The target was a carrier domain-containing protein from Streptomycetaceae.

Target sequence: MTEDEIRAAVREVALEILELEPEELADEADLEDLGGDSIMRLELVSALQQRLGVRYTVDDEVRINSVKSAVEITQNVLAS

Starting antibody Fv, each chain numbered sequentially: VH: EVQLVESGGGLVQPGGSLRLSCAASGFTLSSYGVHWVRQAPGKGLEWVGWIYARNGRTDYADSVKGRFTISADTSKNTAYLQMNSLRAEDTAVYYCARDHLISSYWGQGTLVTVSS VL: DIQMTQSPSSLSASVGDRVTITCRASQDISIFLAWYQQKPGKAPKLLIYSTSRLQSGVPSRFSGSGSGTDFTLTISSLQPEDFATYYCQQQRDLGWTFGQGTKVEIK

This is the structural model for those sequences.
């Protein structure tokens, strides 16, 4: 998958979970600052695993805190 | 509107083959995981397998591994379940479903009857 | 494989009753548990995801709770349209596993 395809998938899932409009979700923004909590982070990780067919490690899961970090971590998972 | 429509079910003899189709509309099939789930008459739901068409990855339940193959034609926005070496216990309504968590989309199912 | 066990297998209830269905996983699945409703001749319908999150359009009389291995679906005041079979499903793995189902029948 290209970075743009990964970003599009991550953004779609995050917008649904956080119930945001596209313009409210900056890729660099910390999801907790956008109204996300620790439960929503778990939901995001699970949704991305199902959406992309990937498996994150526990370390990966704790590092996902923005669209940007989710994209970067997903790229690393798909490269291995 | 997101829709999944299964087709291709019917009556087939033990040892026979059948190919089911899952036509997707309202979304790009290669952007999502697609699952097959079956339900024998009067029984519960049993996961059959999944495909991620973008990278061609598949996985299967042990009960069908080696006999069933999931594939996709992204130009037709359609997934397929090829069923070979069919047995009476494969008799079921077969559903295709798009990945869930936030939203869940299931077809209405297609009946496969494996009987002499 | 993660095995899911529902209890009870069936129950009889009246309109207005509080109904409780439990689901137990063979190993820790965190919060990754969904509940489905299925009526005869229809595909399953998602009610609850992530243990306690109501799907859009699902009435607030449905609620879910639990974590780890023990989960509960509650219908606070049963309505005529709620007579159906209910399934739990684990979302921890990419390969899905369902409970055997709980049939809720009119008393």
């Amino acid at each position: 998958m290209t970075e743009d395809e990964i970003r599009a998938a991550v953004r779609e899932v995050a917008l649904e979970i956080l119930e945001l409009e596209p313009e409210e979700l900056a890729d660099e923004a910390d999801l907790e600052d956008l109204g996300g909590d620790s439960i929503m982070r778990l939901e995001l990780v699970s949704a991305l695993q199902q959406r992309l067919g990937v498996r994150y490690t526990v370390d990966d899961e704790v590092r996902i805190n923005s669209v940007k970090s989710a994209v970067e971590i997903t790229q690393n998972v798909l490269a291995s | 509107e997101v829709q999944l429509v299964e087709s291709g079910g019917g009556l087939v003899q033990p040892g026979g083959s059948l190919r089911l189709s899952c036509a997707a509309s309202g979304f790009t099939l290669s952007s999502y995981g697609v699952h097959w789930v079956r339900q024998a008459p009067g029984k519960g739901l049993e996961w059959v397998g999944w495909i991620y068409a973008r990278n061609g990855r598949t996985d299967y339940a042990d009960s069908v591994k080696g006999r069933f193959t999931i594939s996709a034609d992204t130009s037709k926005n359609t997934a397929y379940l090829q069923m070979n070496s069919l047995r009476a216990e494969d008799t079921a309504v077969y559903y295709c479903a798009r990945d869930h968590l936030i939203s869940s989309y299931w077809g209405q199912g297609t009946l496969v009857t494996v009987s002499s | 494989d993660i095995q899911m066990t529902q209890s009870p297998s069936s129950l009889s209830a009246s309109v207005g009753d509080r109904v409780t269905i439990t689901c137990r996983a063979s190993q820790d699945i965190s919060i990754f548990l969904a509940w489905y409703q299925q009526k005869p001749g229809k595909a399953p319908k998602l009610l609850i995801y992530s243990t306690s999150r109501l799907q859009s359009g699902v009435p607030s009389r449905f609620s879910g709770s639990g974590s780890g291995t023990d989960f509960t679906l509650t219908i606070s005041s049963l309505q005529p349209e709620d007579f159906a079979t209910y399934y739990c499903q684990q979302q921890r793995d990419l390969g899905w596993t369902f409970g055997q189902g709980t049939k809720v029948e009119i008393k």

Every structure and outcome here reflects a computed prediction, not a laboratory measurement.

## Step 1: Light-chain L94K

With light-chain L94K, binding was expected to fall far below that of the starting parent sequence. Leu94 had rested against target Gln50 and Gly53, whereas the variant could not be placed reliably. The site probably suited a compact hydrocarbon better than a charge that needs water.

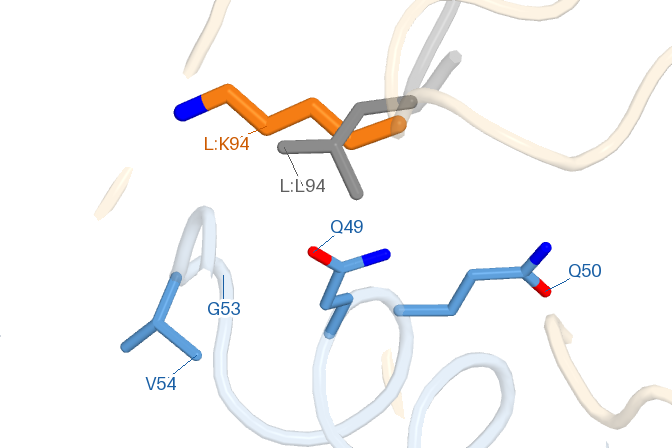
Light-chain L94K near target Gln50 and Gly53, with the old side chain gray, the new one orange and target residues blue. Here and below, any dashes link polar atoms that lie close in one sampled model; the text counts only contacts that most of the models share.

## Step 2: Heavy-chain L101P

On swapping in heavy-chain L101P, predicted binding stayed about level. Leu101 had touched target Glu43 and Ala47; proline kept only Ala47, and light-chain Ser50 lost its hydrogen bond to Glu43. Those lost contacts seemed dispensable, but the swap was not kept.

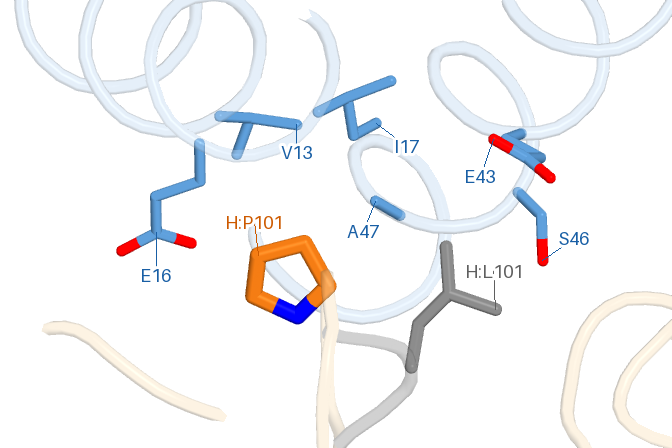
Heavy-chain L101P near target Glu43 and Ala47.

## Step 3: Light-chain F32I/S50D/R92S

Against the parent sequence, light-chain F32I/S50D/R92S was predicted to make a much poorer binder. Phe32 had covered target Leu42 and Ser46, Ser50 had hydrogen-bonded to target Glu43, and Arg92 had paired with target Glu61. No dependable complex emerged. Repulsion between the new aspartate and Glu43 was plausible, though not isolated.

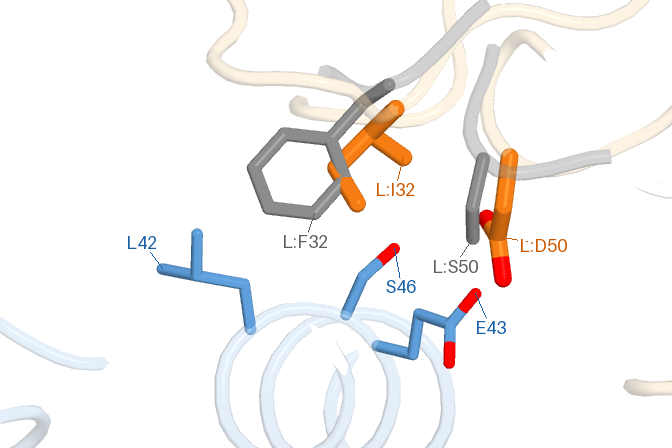
Light-chain F32I/S50D near target Leu42, Glu43 and Ser46.

## Step 4: Heavy-chain R54K, light-chain S30A/I31P

Introducing heavy-chain R54K and light-chain S30A/I31P gave looser predicted binding. Heavy-chain Arg54 had touched target Met1 and formed a salt bridge with target Glu5. Light-chain Ile31 had leaned on target Leu42, which Ser30 only grazed. The variant's placement was uncertain, leaving the cause unresolved.

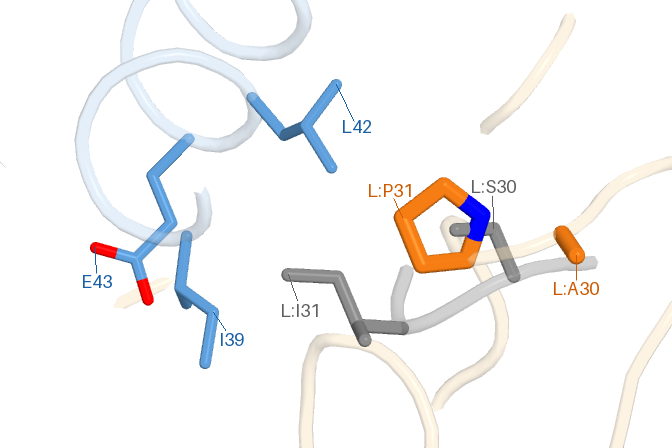
Light-chain S30A/I31P near target Ile39, Leu42 and Glu43.

## Step 5: Heavy-chain D99S, light-chain S50G/L94R

With heavy-chain D99S and light-chain S50G/L94R, binding was expected to drop sharply. The swaps removed side chains that had hydrogen-bonded to the target's Arg51 backbone (heavy-chain Asp99) and Glu43 (light-chain Ser50), and again replaced light-chain Leu94 with a cation. Any could have contributed, and no reliable structure resulted.

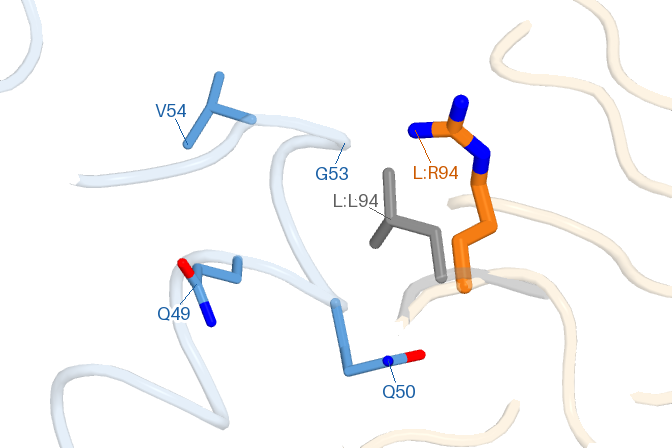
Light-chain L94R, overlaid on the earlier design's pose, near target Gln50 and Gly53.

## Step 6: Heavy-chain G33A/H100D, light-chain S30T

On swapping in heavy-chain G33A/H100D and light-chain S30T, predicted binding went up. Heavy-chain His100 had made no lasting contact, whereas Asp100 lay against target Gln50 and formed a salt bridge with target Arg51. Heavy-chain Ala33 made a backbone-to-backbone hydrogen bond with Arg51, which glycine had only brushed. Light-chain position 30 lost its faint contact with target Leu42.

Elsewhere, heavy-chain Trp50 gained contact with target Gly53, while heavy-chain Ser31 and Tyr52 lost hydrogen bonds. Charge pairing with Arg51 plausibly outweighed those losses, although no swap was tested alone. This variant became the parent sequence.

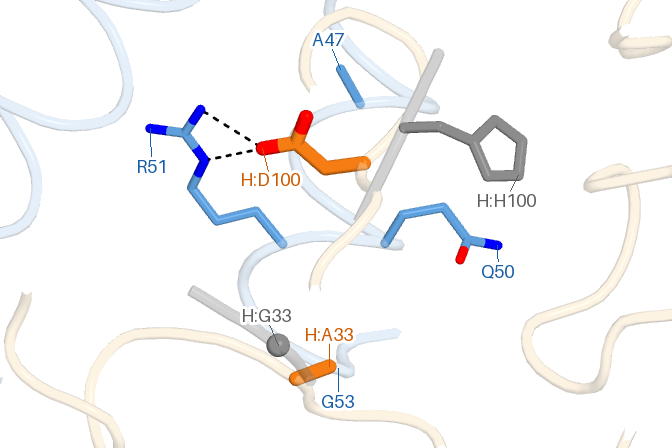
Heavy-chain G33A/H100D near target Gln50 and Arg51.

## Step 7: Heavy-chain D100K, light-chain F32Y/R53N

Heavy-chain D100K with light-chain F32Y/R53N was predicted to make a far poorer binder than the new parent sequence. Lysine replaced the acidic partner of target Arg51 with a like charge. Light-chain Arg53 had paired with target Glu43 and hydrogen-bonded to the target's Ile17 backbone, while light-chain Phe32 had covered target Leu42 and Ser46. With no trustworthy complex, lost charge complementarity remained an inference.

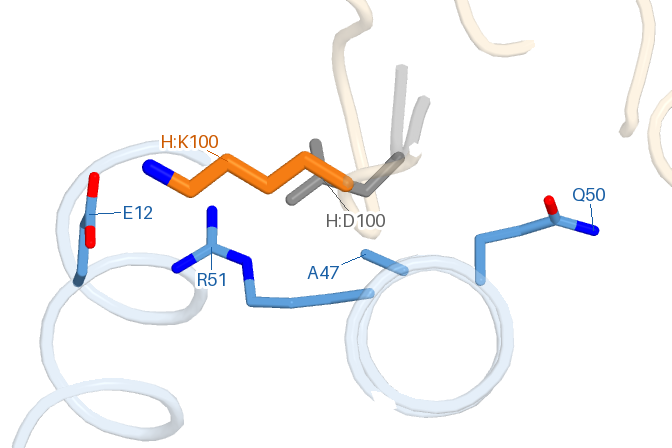
Heavy-chain D100K, overlaid on the earlier design's pose, near target Gln50 and Arg51.

## Step 8: Heavy-chain Y32G/D100T, light-chain R53N

Introducing heavy-chain Y32G/D100T and light-chain R53N gave much looser predicted binding. The heavy-chain swaps removed a ring and a carboxylate that had met target Arg51, and the light-chain swap removed the cation paired with target Glu43. The variant found no convincing placement, suggesting that stripping these partners was costly even without a charge reversal.

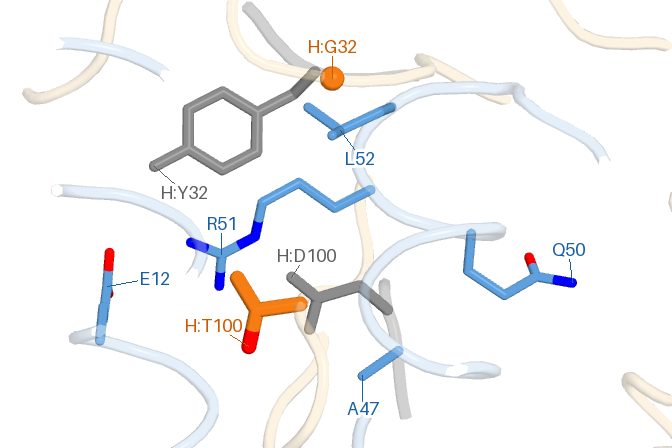
Heavy-chain Y32G/D100T, overlaid on the earlier design's pose, near target Glu12 and Arg51.

## Step 9: Heavy-chain R54Y

With heavy-chain R54Y, binding was expected to increase over the parent sequence. Tyrosine gave up arginine's salt bridge to target Glu5, but lay against target Met1 and Leu78 and hydrogen-bonded to the Met1 backbone. A broad ring apparently suited this hydrophobic patch better than a flexible cation. The swap was carried forward.

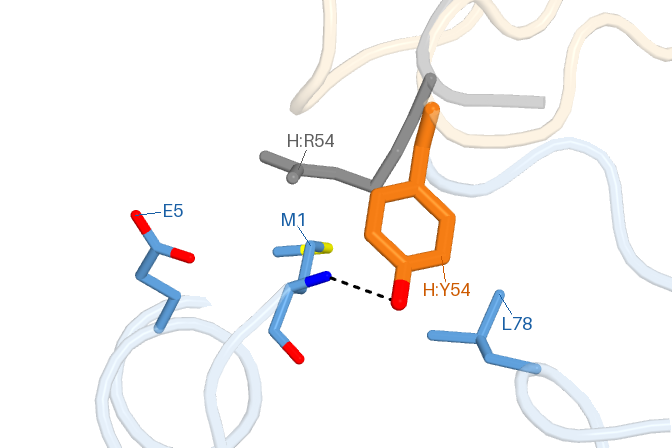
Heavy-chain R54Y near target Met1, Glu5 and Leu78.

## Step 10: Heavy-chain Y32R/Y54L, light-chain F32L

On swapping in heavy-chain Y32R/Y54L and light-chain F32L, predicted binding went down. Heavy-chain Arg32 paired with target Glu12 but put positive charge beside target Arg51, to which tyrosine had hydrogen-bonded. Heavy-chain Leu54 still touched target Met1 but lost the hydrogen bond and target Leu78. Light-chain Leu32 kept target Ser46 but not Leu42 or Glu43. Gains elsewhere, including light-chain Ile31 against target Ile39, apparently did not repay the loss of the rings.

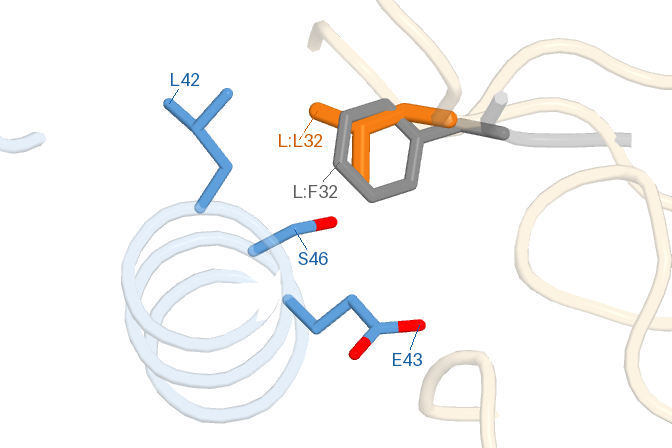
Light-chain F32L near target Leu42, Glu43 and Ser46.

## Step 11: Heavy-chain Y54A

Against the parent sequence, heavy-chain Y54A was predicted to make a poorer binder. Alanine kept no steady hold on target Met1 or Leu78. This lone swap supported the idea that the position needed enough bulk to reach that patch.

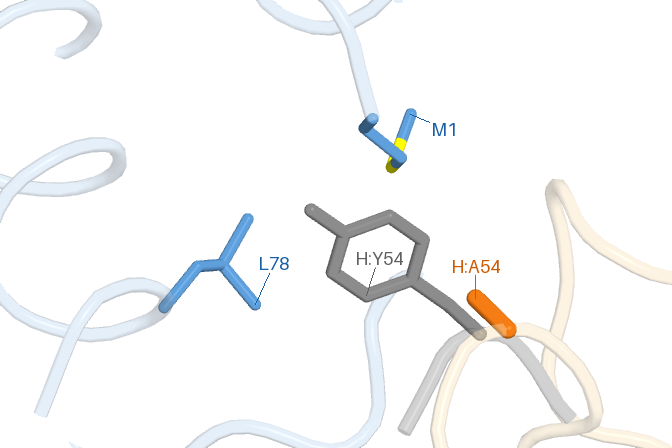
Heavy-chain Y54A near target Met1 and Leu78.

## Step 12: Light-chain R53I

Introducing light-chain R53I gave far looser predicted binding. Arg53 had formed salt bridges with target Glu19 and Glu43 and a hydrogen bond to the target's Ile17 backbone. Isoleucine merely skimmed Glu43, and heavy-chain Leu101 lost contact with that glutamate. This acidic region seemed to require a long, positively charged hydrogen-bond donor, consistent with both R53N variants.

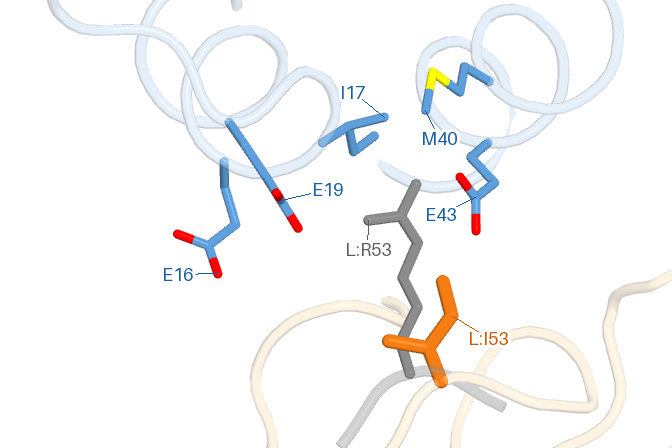
Light-chain R53I near target Ile17, Glu19 and Glu43.

## Step 13: Heavy-chain S31G/V34M, light-chain R92D

With heavy-chain S31G/V34M and light-chain R92D, binding was expected to rise. Heavy-chain Ser31 had only grazed the target, whereas Gly31 hydrogen-bonded through its backbone to target Arg51, perhaps helped by glycine's flexibility. Heavy-chain position 34 made no steady contact before or after.

Light-chain Arg92 no longer had a stable partner, and Asp92 just reached target Arg55, possibly improving the local charge balance. Credit could not be divided among the swaps, and all entered the parent sequence.

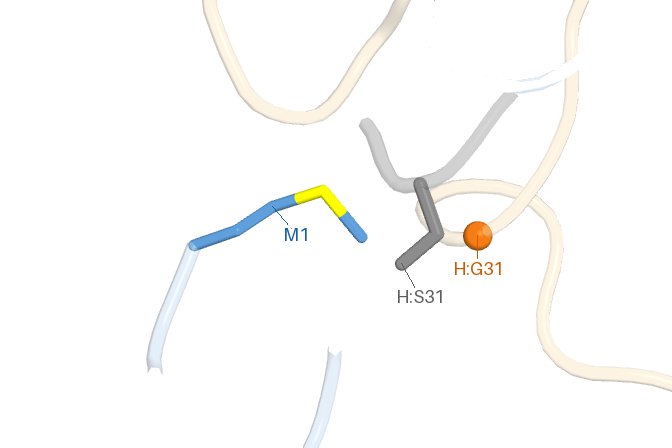
Heavy-chain S31G near target Met1.

## Step 14: Heavy-chain D100F/L101S, light-chain D92S

On swapping in heavy-chain D100F/L101S and light-chain D92S, predicted binding fell steeply. Heavy-chain Phe100 touched target Val13 and Gln50 but forfeited the salt bridge to target Arg51, and heavy-chain Ala33 and Tyr52 also lost hold of that arginine. Heavy-chain Ser101 scarcely met target Ala47, where leucine had covered both Ser46 and Ala47. Light-chain Ser92 gained a backbone hydrogen bond to target Arg55, apparently too little compensation.

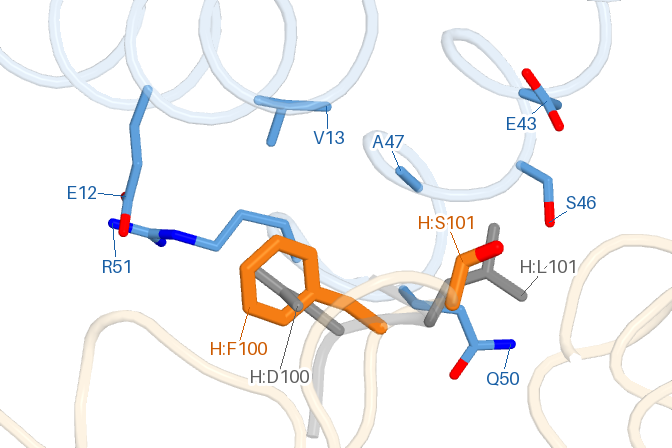
Heavy-chain D100F/L101S near target Val13, Ala47, Gln50 and Arg51.

## Step 15: Heavy-chain R57Q, light-chain R53Y/L94Y

Heavy-chain R57Q with light-chain R53Y/L94Y was predicted to make a much poorer binder than the parent sequence. Heavy-chain Arg57 had hydrogen-bonded to the target's Gly53 backbone, light-chain Arg53 had paired with target Glu43, and light-chain Leu94 had rested on target Gln50 and Gly53. The variant could not be positioned with confidence. Both light-chain sites had been sensitive to single swaps, making them likely contributors.

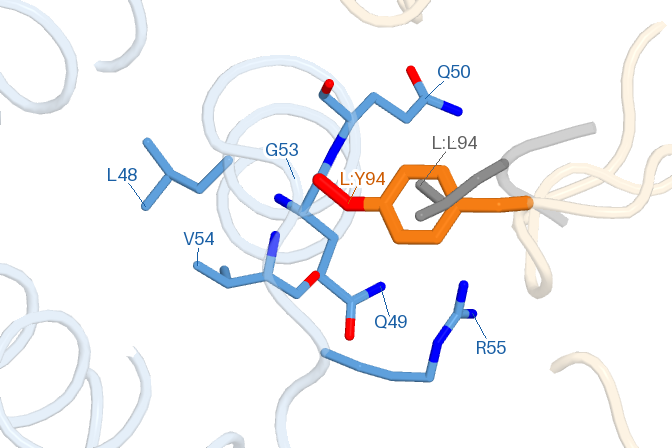
Light-chain L94Y near target Gln50, Gly53 and Arg55.

## The resulting design

The best design combined heavy-chain S31G/G33A/V34M/R54Y/H100D with light-chain S30T/R92D. Its interface was confidently modelled, and it was predicted to bind far better than the start.

Final sequences: VH: EVQLVESGGGLVQPGGSLRLSCAASGFTLSGYAMHWVRQAPGKGLEWVGWIYAYNGRTDYADSVKGRFTISADTSKNTAYLQMNSLRAEDTAVYYCARDDLISSYWGQGTLVTVSS VL: DIQMTQSPSSLSASVGDRVTITCRASQDITIFLAWYQQKPGKAPKLLIYSTSRLQSGVPSRFSGSGSGTDFTLTISSLQPEDFATYYCQQQDDLGWTFGQGTKVEIK

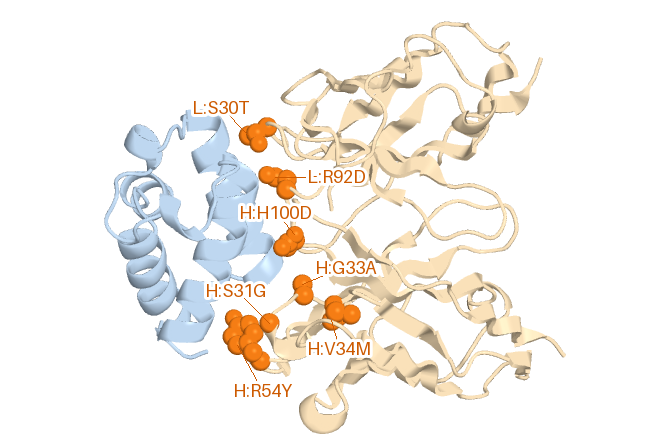
The whole final complex, with the target pale blue, the binder pale orange and side chains that differ from the start as orange spheres.

## What the predictions favored

The predictions favored a binder that surrounded target Gln50 and Arg51. Arg51 took an acidic side chain at heavy-chain 100, a tyrosine at heavy-chain 32, and backbone hydrogen bonds from small residues at heavy-chain 31 and 33. Heavy-chain Tyr52 and light-chain Gln91, Asp93 and Trp96 hydrogen-bonded to Gln50, although these were never varied.

Single swaps gave the clearest preferences: arginine at light-chain 53 facing target Glu43, leucine at light-chain 94 against target Gln50 and Gly53, and tyrosine at heavy-chain 54 across target Met1 and Leu78. Heavy-chain 101 tolerated proline, while support for phenylalanine at light-chain 32, over target Leu42, came only from combined swaps.

The changes to avoid, by these predictions, were removing the cation at light-chain 53, adding one at light-chain 94, shrinking heavy-chain 54 and, judging from combined swaps, taking away the acidic partner of target Arg51.